# Side-chain replacements in a minibinder against bacterial RNA 2',3'-cyclic phosphodiesterase

The binder covers a surface of bacterial RNA 2',3'-cyclic phosphodiesterase built mainly from strands and loops, where many lysines and arginines lie among aromatic and aliphatic side chains. It is a helical protein of 90 residues and meets this surface chiefly through helix 2, helix 3 and the loop after each.

Target sequence: MIRCFIAIDLPGSLKKKIGEIQAKLKGSGADVKWVKPDNIHLTLKFLGEITPEKVEEVKASLDGISVKKMEISARNVGAFPSLKRPRVIWVGIEKGLEKLKDFSNIIEKEMQKIGFEKEKRSFKPHLTIGRVKSQRNIGNLVKEIGLIEEFETEPFIPEEFILMRSDLKPSGAEYTPIKKYRLI

Starting binder sequence: MERLIEELREALEDFKAGRIDSEELRDRLDEILFNHFEPSSDPDDGSFGAPKPGQSERSRQAMAYLDFFLLQNADSTDEELVDVIERLLR

Predicted complex (target, then binder):
Amino acid sequence: MIRCFIAIDLPGSLKKKIGEIQAKLKGSGADVKWVKPDNIHLTLKFLGEITPEKVEEVKASLDGISVKKMEISARNVGAFPSLKRPRVIWVGIEKGLEKLKDFSNIIEKEMQKIGFEKEKRSFKPHLTIGRVKSQRNIGNLVKEIGLIEEFETEPFIPEEFILMRSDLKPSGAEYTPIKKYRLI
Amino acid sequence: MERLIEELREALEDFKAGRIDSEELRDRLDEILFNHFEPSSDPDDGSFGAPKPGQSERSRQAMAYLDFFLLQNADSTDEELVDVIERLLR
Repeated sequence: MIRCFIAIDLPGSLKKKIGEIQAKLKGSGADVKWVKPDNIHLTLKFLGEITPEKVEEVKASLDGISVKKMEISARNVGAFPSLKRPRVIWVGIEKGLEKLKDFSNIIEKEMQKIGFEKEKRSFKPHLTIGRVKSQRNIGNLVKEIGLIEEFETEPFIPEEFILMRSDLKPSGAEYTPIKKYRLI
Repeated sequence: MERLIEELREALEDFKAGRIDSEELRDRLDEILFNHFEPSSDPDDGSFGAPKPGQSERSRQAMAYLDFFLLQNADSTDEELVDVIERLLR
């Protein structure tokens, strides 16, 4: 069984900015598992653990996708479900929201054709940067988030999307591209 | 040896019975995951380490999906979360 997801990778400059944000937020002392900057990505769909045979079906289905390039920009720090009781810390998306929603719908339809359940929930593009383990010092975290000045990054134009393998190793999550697909 | 599966079932039943609310359900799911994964050996990595030894394939698949769902869809509705848990329990 192979744990797979479909995602867009981020430019190094954005990963660096996120790392700087995480470093500031670590100062809160909150009990957060921060995502390694190199592991931060824009997830389009989680496929779960699937057989190698199913991976080949996914690869063939994704080969048929033709989606235009789009501008994407990141904006501001937030939390799900809210800053009143954060569970996940994220960086938002500003440019590209509607095109990313359309792309997500295309992926859902293609994956449904090969037996994946279609996601009914609204796709909400975001960049997960941390997972709250407990509410210890959460008030400090919320205060530190509030001190981060509002921002929007320079847009980037991804050239590809990726079928990604995820392995949880003793050292943490390890992501390995299975196949990359060109945007047009 | 399906300890994780029974913990998920109990959490869902408690939620459906109204013994715990939505926030308590999500707290309990996080605790279940934290108890069934090794901590990462890299102090700068906030992800989980490997699954603890002795997990069945069913339990590993449930852990993998739930971990990813809670990380990437923390704004899910209660109905969406319940649907995911029910699928994992099948």

All structures and effects described here come from computational prediction, not measurement. Each mutant is compared with its parent, the best design at that point.

## The loops and helix contacts of the starting design

Replacing binder Asp45 with Met reduces predicted binding. In the parent, this residue of the long loop between helices 2 and 3 rests against target Lys36 and forms a salt bridge with it. Methionine cannot pair with that charge, a plausible cause of the loss, although the mutant has no reliable pose to inspect.

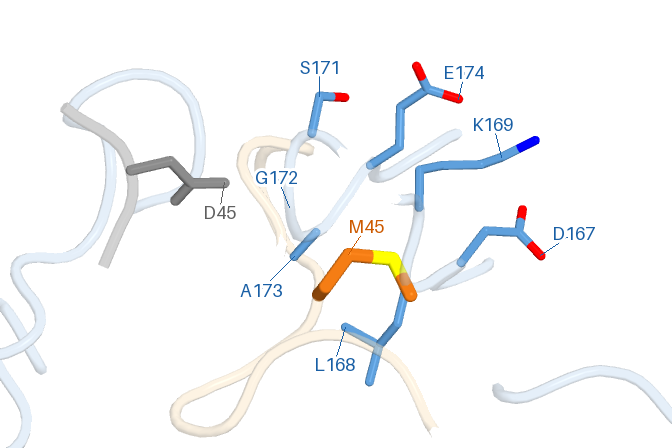
Asp45 to Met on the parent's pose near target Leu168, Ser171 and Ala173, with the old side chain gray, the new one orange and target residues blue. In every panel, a dashed line is a polar contact in that particular model; only those that persist from model to model count as bonds in the text.

Ala74 to Val, in the loop after helix 3, leaves predicted binding essentially unchanged. Alanine lies against target Phe80 and Val88, whereas valine meets target Pro81 with the binder in a different pose. One nonpolar contact appears to stand in for another, and the parent is retained.

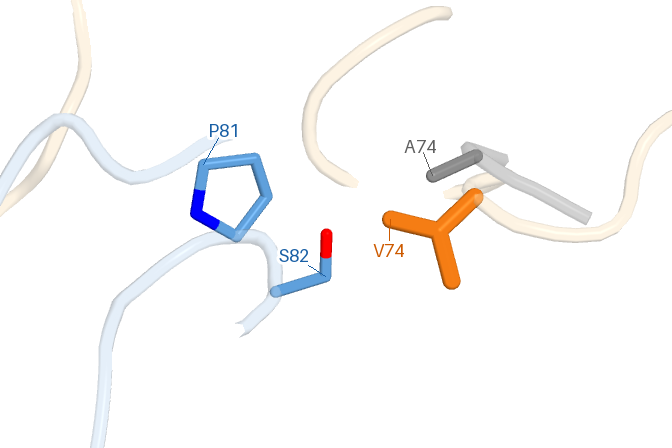
Ala74 to Val beside target Pro81 and Ser82, with the parent overlaid on the mutant's pose.

With Arg26 to Met in helix 2, predicted binding is reduced. Binder Arg26 packs against target Arg87 despite their shared charge. Arginines can stack their flat guanidinium groups, which methionine may be unable to imitate, but the mutant's placement is too uncertain to confirm this.

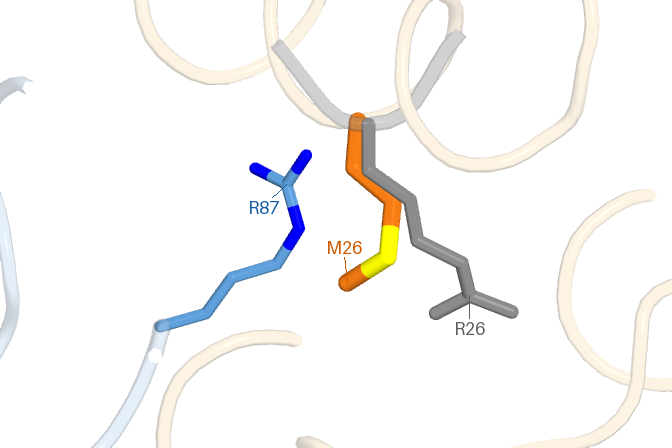
Arg26 to Met on the parent's pose, next to target Arg87.

Predicted binding is reduced by Phe68 to Tyr in helix 3. The parent's ring sits among target Arg3, Phe5, Thr43 and Phe46, while the mutant yields no dependable pose. The added hydroxyl may lack room or a hydrogen-bond partner there.

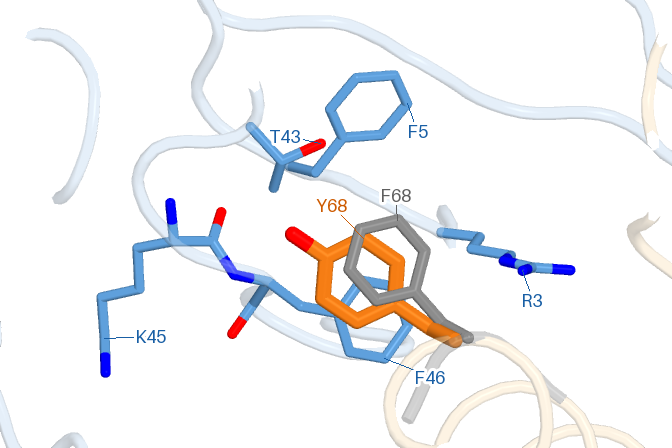
Phe68 to Tyr on the parent's pose, among target Arg3, Phe5, Thr43 and Phe46.

Asp75 to Phe, in the loop after helix 3, reduces predicted binding. Aspartate touches target Phe80 and Lys124 and forms a salt bridge with the lysine. The mutant cannot be placed with confidence, but the result suggests that an aromatic ring does not make up for the lost charge pair.

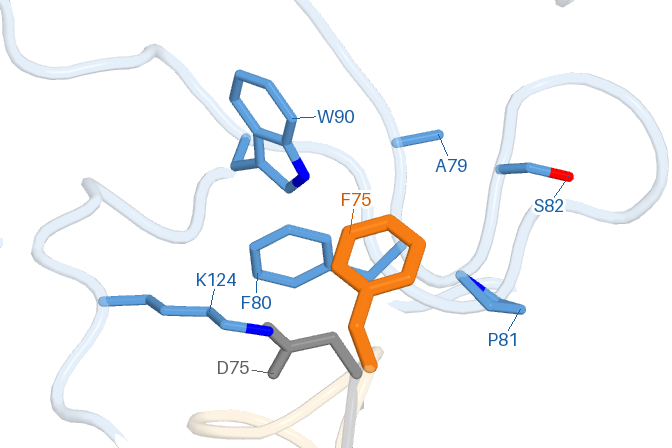
Asp75 to Phe on the parent's pose, near target Phe80, Trp90 and Lys124.

## The end of helix 3 and the flanking loops

Gln72 to Glu, at the end of helix 3, improves predicted binding. Glutamine only grazes target His41, Thr43, His126 and Thr128, whereas glutamate forms hydrogen bonds with His126 and Thr128. A carboxylate is a stronger acceptor than an amide of similar size, which probably suits these polar side chains. A like-charge approach between binder Glu80 and target Glu119 also disappears. This mutant becomes the parent.

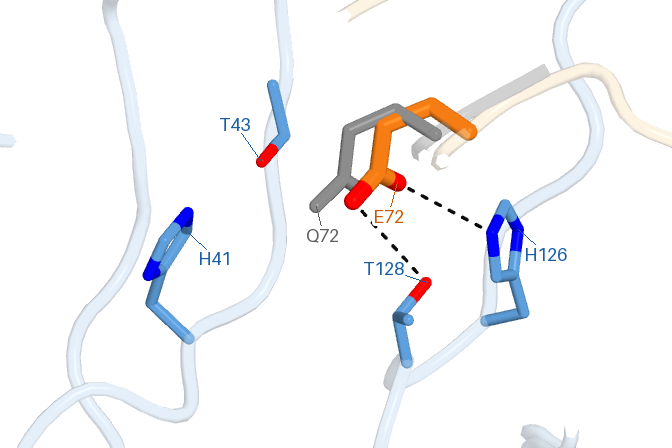
Gln72 to Glu among target His41, Thr43, His126 and Thr128.

When binder Ala74 is changed to Asp, predicted binding is reduced. The pose changes, and packing against target Phe80 and Val88 gives way to a hydrogen bond with target Ser82. A charged group seems poorly matched to the nonpolar patch that alanine occupies.

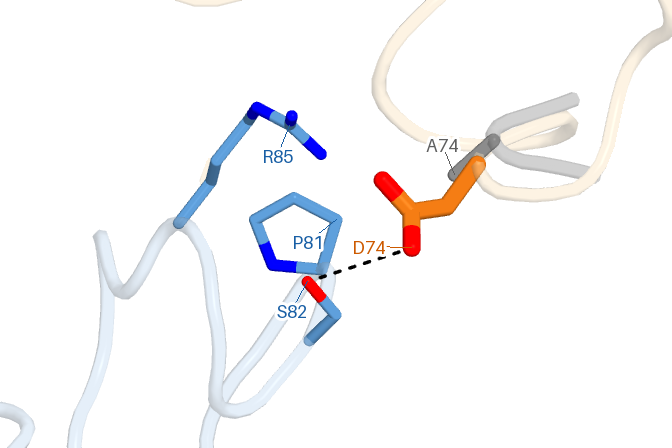
Ala74 to Asp near target Pro81, Ser82 and Arg85, with the parent overlaid on the mutant's pose.

In the long loop, Phe48 to Val reduces predicted binding. The ring leans on target Arg131 in the current parent, while valine contacts target Leu168. Binder Phe68 gains contact with target Phe5, but hydrogen bonds are lost from binder Ser47 to the backbone of target Ala173 and from binder Glu72 to target Thr128. The cost may therefore extend beyond the replaced residue.

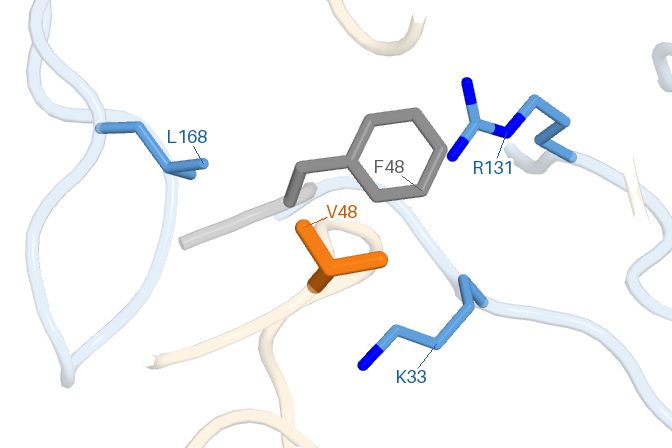
Phe48 to Val with target Lys33, Arg131 and Leu168.

## Along helices 2 and 3

Predicted binding is reduced for Asp27 to Pro in helix 2. Aspartate forms salt bridges with target Arg85 and Arg87, whereas proline scarcely reaches the target. Binder Glu23 also loses its backbone hydrogen bond to target Arg87, and contacts along helix 3 rearrange. Both the missing charge and proline's tendency to distort helices could contribute.

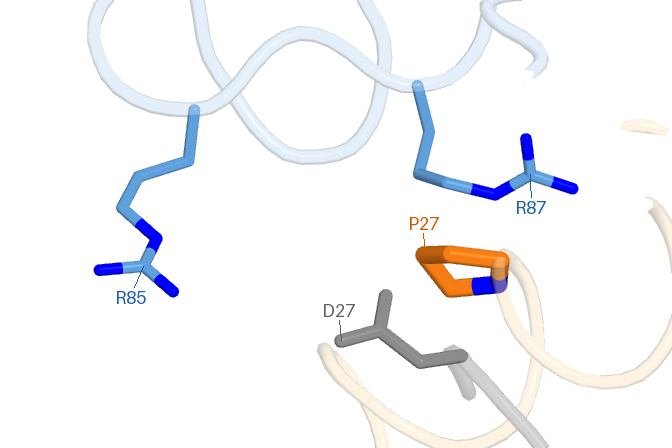
Asp27 to Pro beside target Arg85 and Arg87.

The double mutant combining Leu33 to Glu in helix 2 with Phe69 to Gln in helix 3 shows greatly reduced predicted binding. In the parent, Leu33 only brushes target Arg131, and Phe69 lies against target Arg121. No trustworthy pose emerges for the mutant. Making two hydrophobic residues polar may disturb the binder's own packing, but their effects cannot be separated.

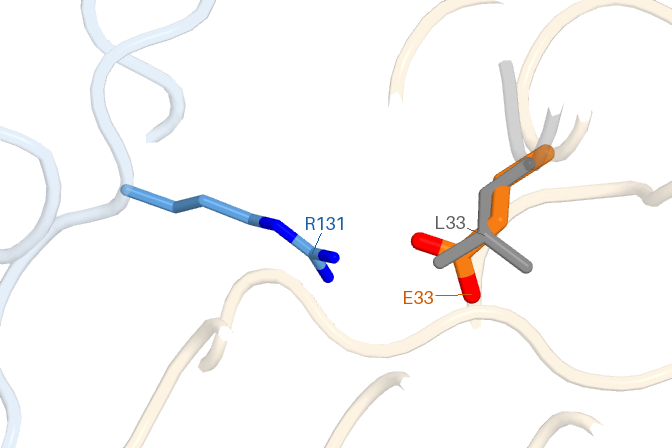
Leu33 to Glu on the parent's pose, near target Arg131.

Changing binder Phe68 to Val reduces predicted binding. Phenylalanine reaches target Thr43 and Phe46 in this parent, but valine keeps only Phe46, and binder Glu57 comes close to the like charge of target Glu49. Together with the tyrosine result, this suggests a site that prefers a large, wholly nonpolar side chain.

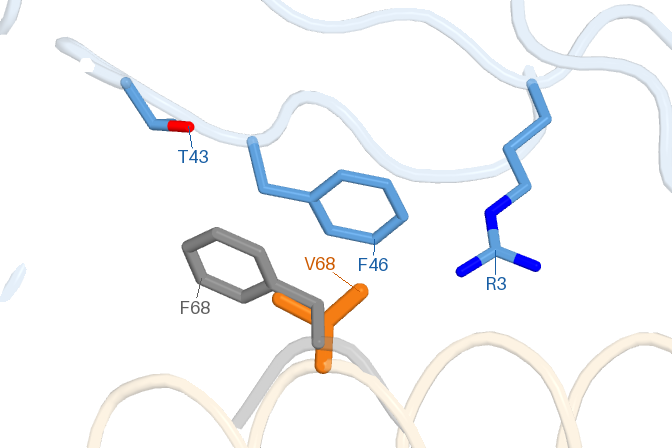
Phe68 to Val with target Arg3, Thr43 and Phe46.

With Phe34 to Glu in helix 2, predicted binding is greatly improved. Phenylalanine simply rests against target Lys133, whereas glutamate forms a salt bridge with it, so charge complementarity is the likely explanation. In addition, binder Asp45 gains contact with target Gly172, and binder Gln61 hydrogen-bonds to the backbone of target Glu49. Glu34 is carried forward alongside Glu72.

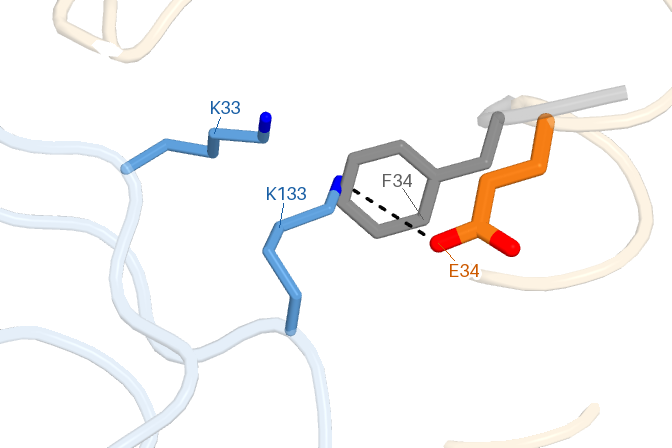
Phe34 to Glu near target Lys33 and Lys133.

## Loop packing and the acidic face of helix 2

Phe37 to Tyr and Ala50 to Pro, made together in the long loop, improve predicted binding. Tyrosine keeps the phenylalanine's contact with target Leu168. Proline settles against target Leu168, Lys169 and Pro170, which alanine hardly touches, and may also stiffen the loop. Neither replacement is tested alone, so the gain belongs to the pair, and both enter the parent.

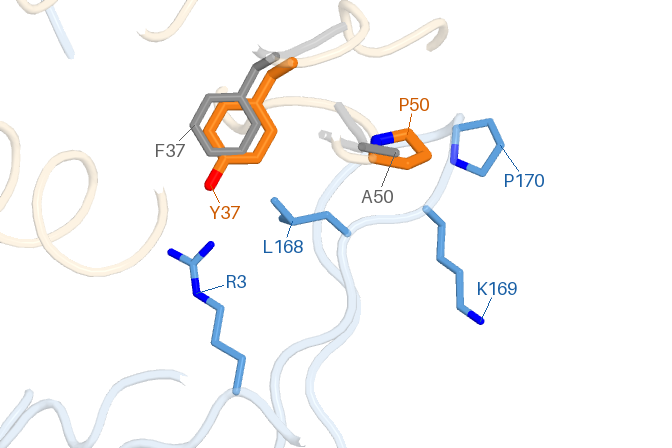
Phe37 to Tyr and Ala50 to Pro with target Arg3, Leu168, Lys169 and Pro170.

Replacing binder Ala74 with Met reduces predicted binding. Methionine retains the contacts with target Phe80 and Val88 and adds target Arg87, while binder Phe48 gains contact with target Arg131. These contacts do not explain the decline.

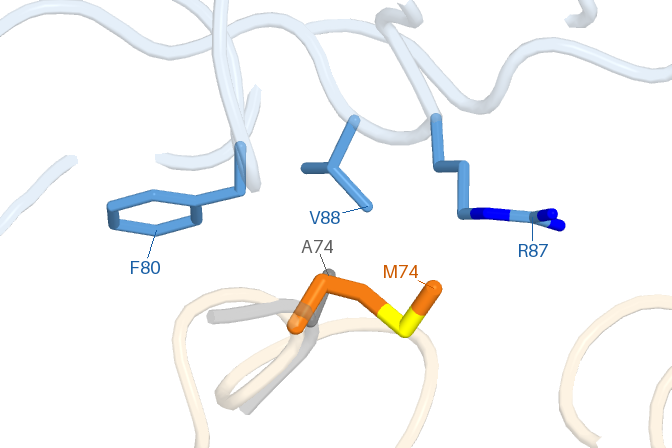
Ala74 to Met among target Phe80, Arg87 and Val88.

Predicted binding is improved by Gly46 to Ala in the long loop. Alanine preserves glycine's backbone-to-backbone hydrogen bond with target Trp34 and adds packing against target Lys33, Trp34 and Val35. Nearby, binder Pro43 and Asp44 gain backbone hydrogen bonds to target Lys33 and Trp34, respectively. The methyl group may seat the loop more snugly, outweighing a lost salt bridge between binder Asp30 and target Arg131. The replacement is kept.

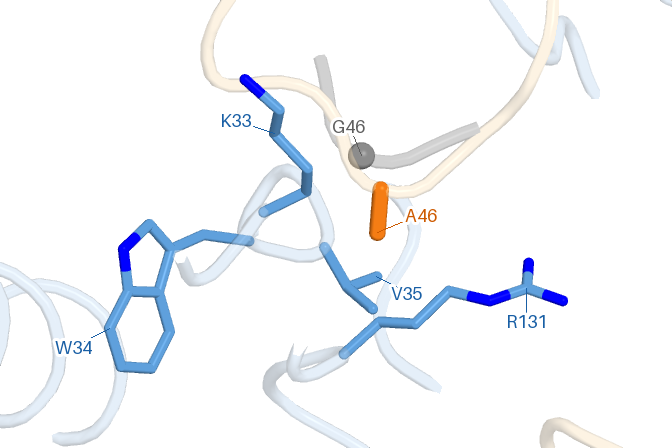
Gly46 to Ala with target Lys33, Trp34, Val35 and Arg131.

Asp27 to Glu in helix 2 leaves predicted binding about unchanged. The aspartate's salt bridge with target Arg87 is lost, as is that of binder Asp30, and glutamate finds no lasting partner. New backbone hydrogen bonds, from binder Ala46 to target Arg131 and from binder Ala74 to target Arg87, may compensate. The parent keeps Asp27.

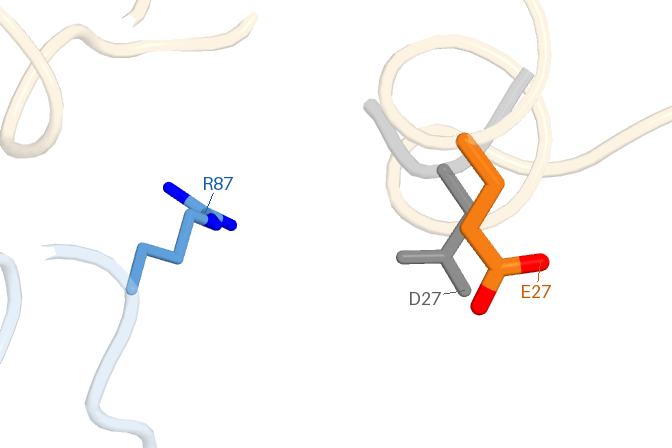
Asp27 to Glu beside target Arg87.

## The whole interface

The best design carries Phe34 to Glu, Phe37 to Tyr, Gly46 to Ala, Ala50 to Pro and Gln72 to Glu. Its predicted binding is greatly improved over the start, and its interface is modelled with confidence.

Final binder sequence: MERLIEELREALEDFKAGRIDSEELRDRLDEILENHYEPSSDPDDASFGPPKPGQSERSRQAMAYLDFFLLENADSTDEELVDVIERLLR

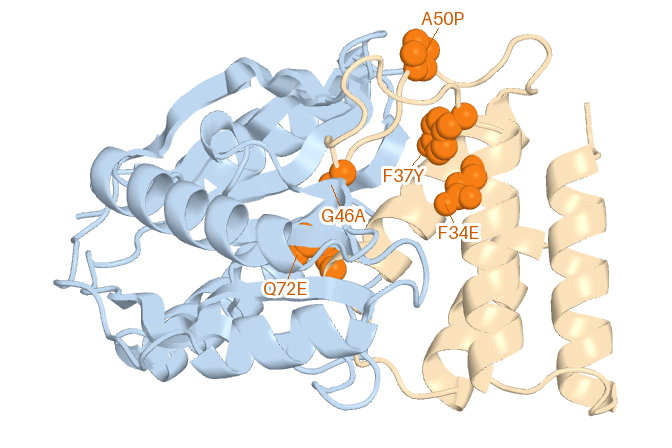
The final complex, with the target pale blue, the binder pale orange and the side chains that differ from the start as orange spheres.

The predictions favor acidic binder residues opposite the target's basic ones: Glu34 against Lys133, Asp45 against Lys36, and Asp75 against Arg121 and Lys124. Binder Glu23, Asp27 and Asp30 face the patch formed by target Arg85 and Arg87, with either acid tolerated at position 27. A carboxylate is also favored at binder position 72, where it hydrogen-bonds to target His126 and Thr128.

For packing, the predictions favor fit over bulk. The binder does best with Phe68 on target Phe46, Ala46 along target Lys33 to Val35, the Tyr37 and Pro50 pair around target Leu168, and a small nonpolar residue at position 74. Binder Arg26 and Phe48 are preferred to their tested replacements, although Phe48 is not among the final contacts. The predictions disfavor hydrophobic residues in place of Asp45 or Asp75, proline at position 27, tyrosine or valine at 68, aspartate or methionine at 74, and making Leu33 and Phe69 polar together.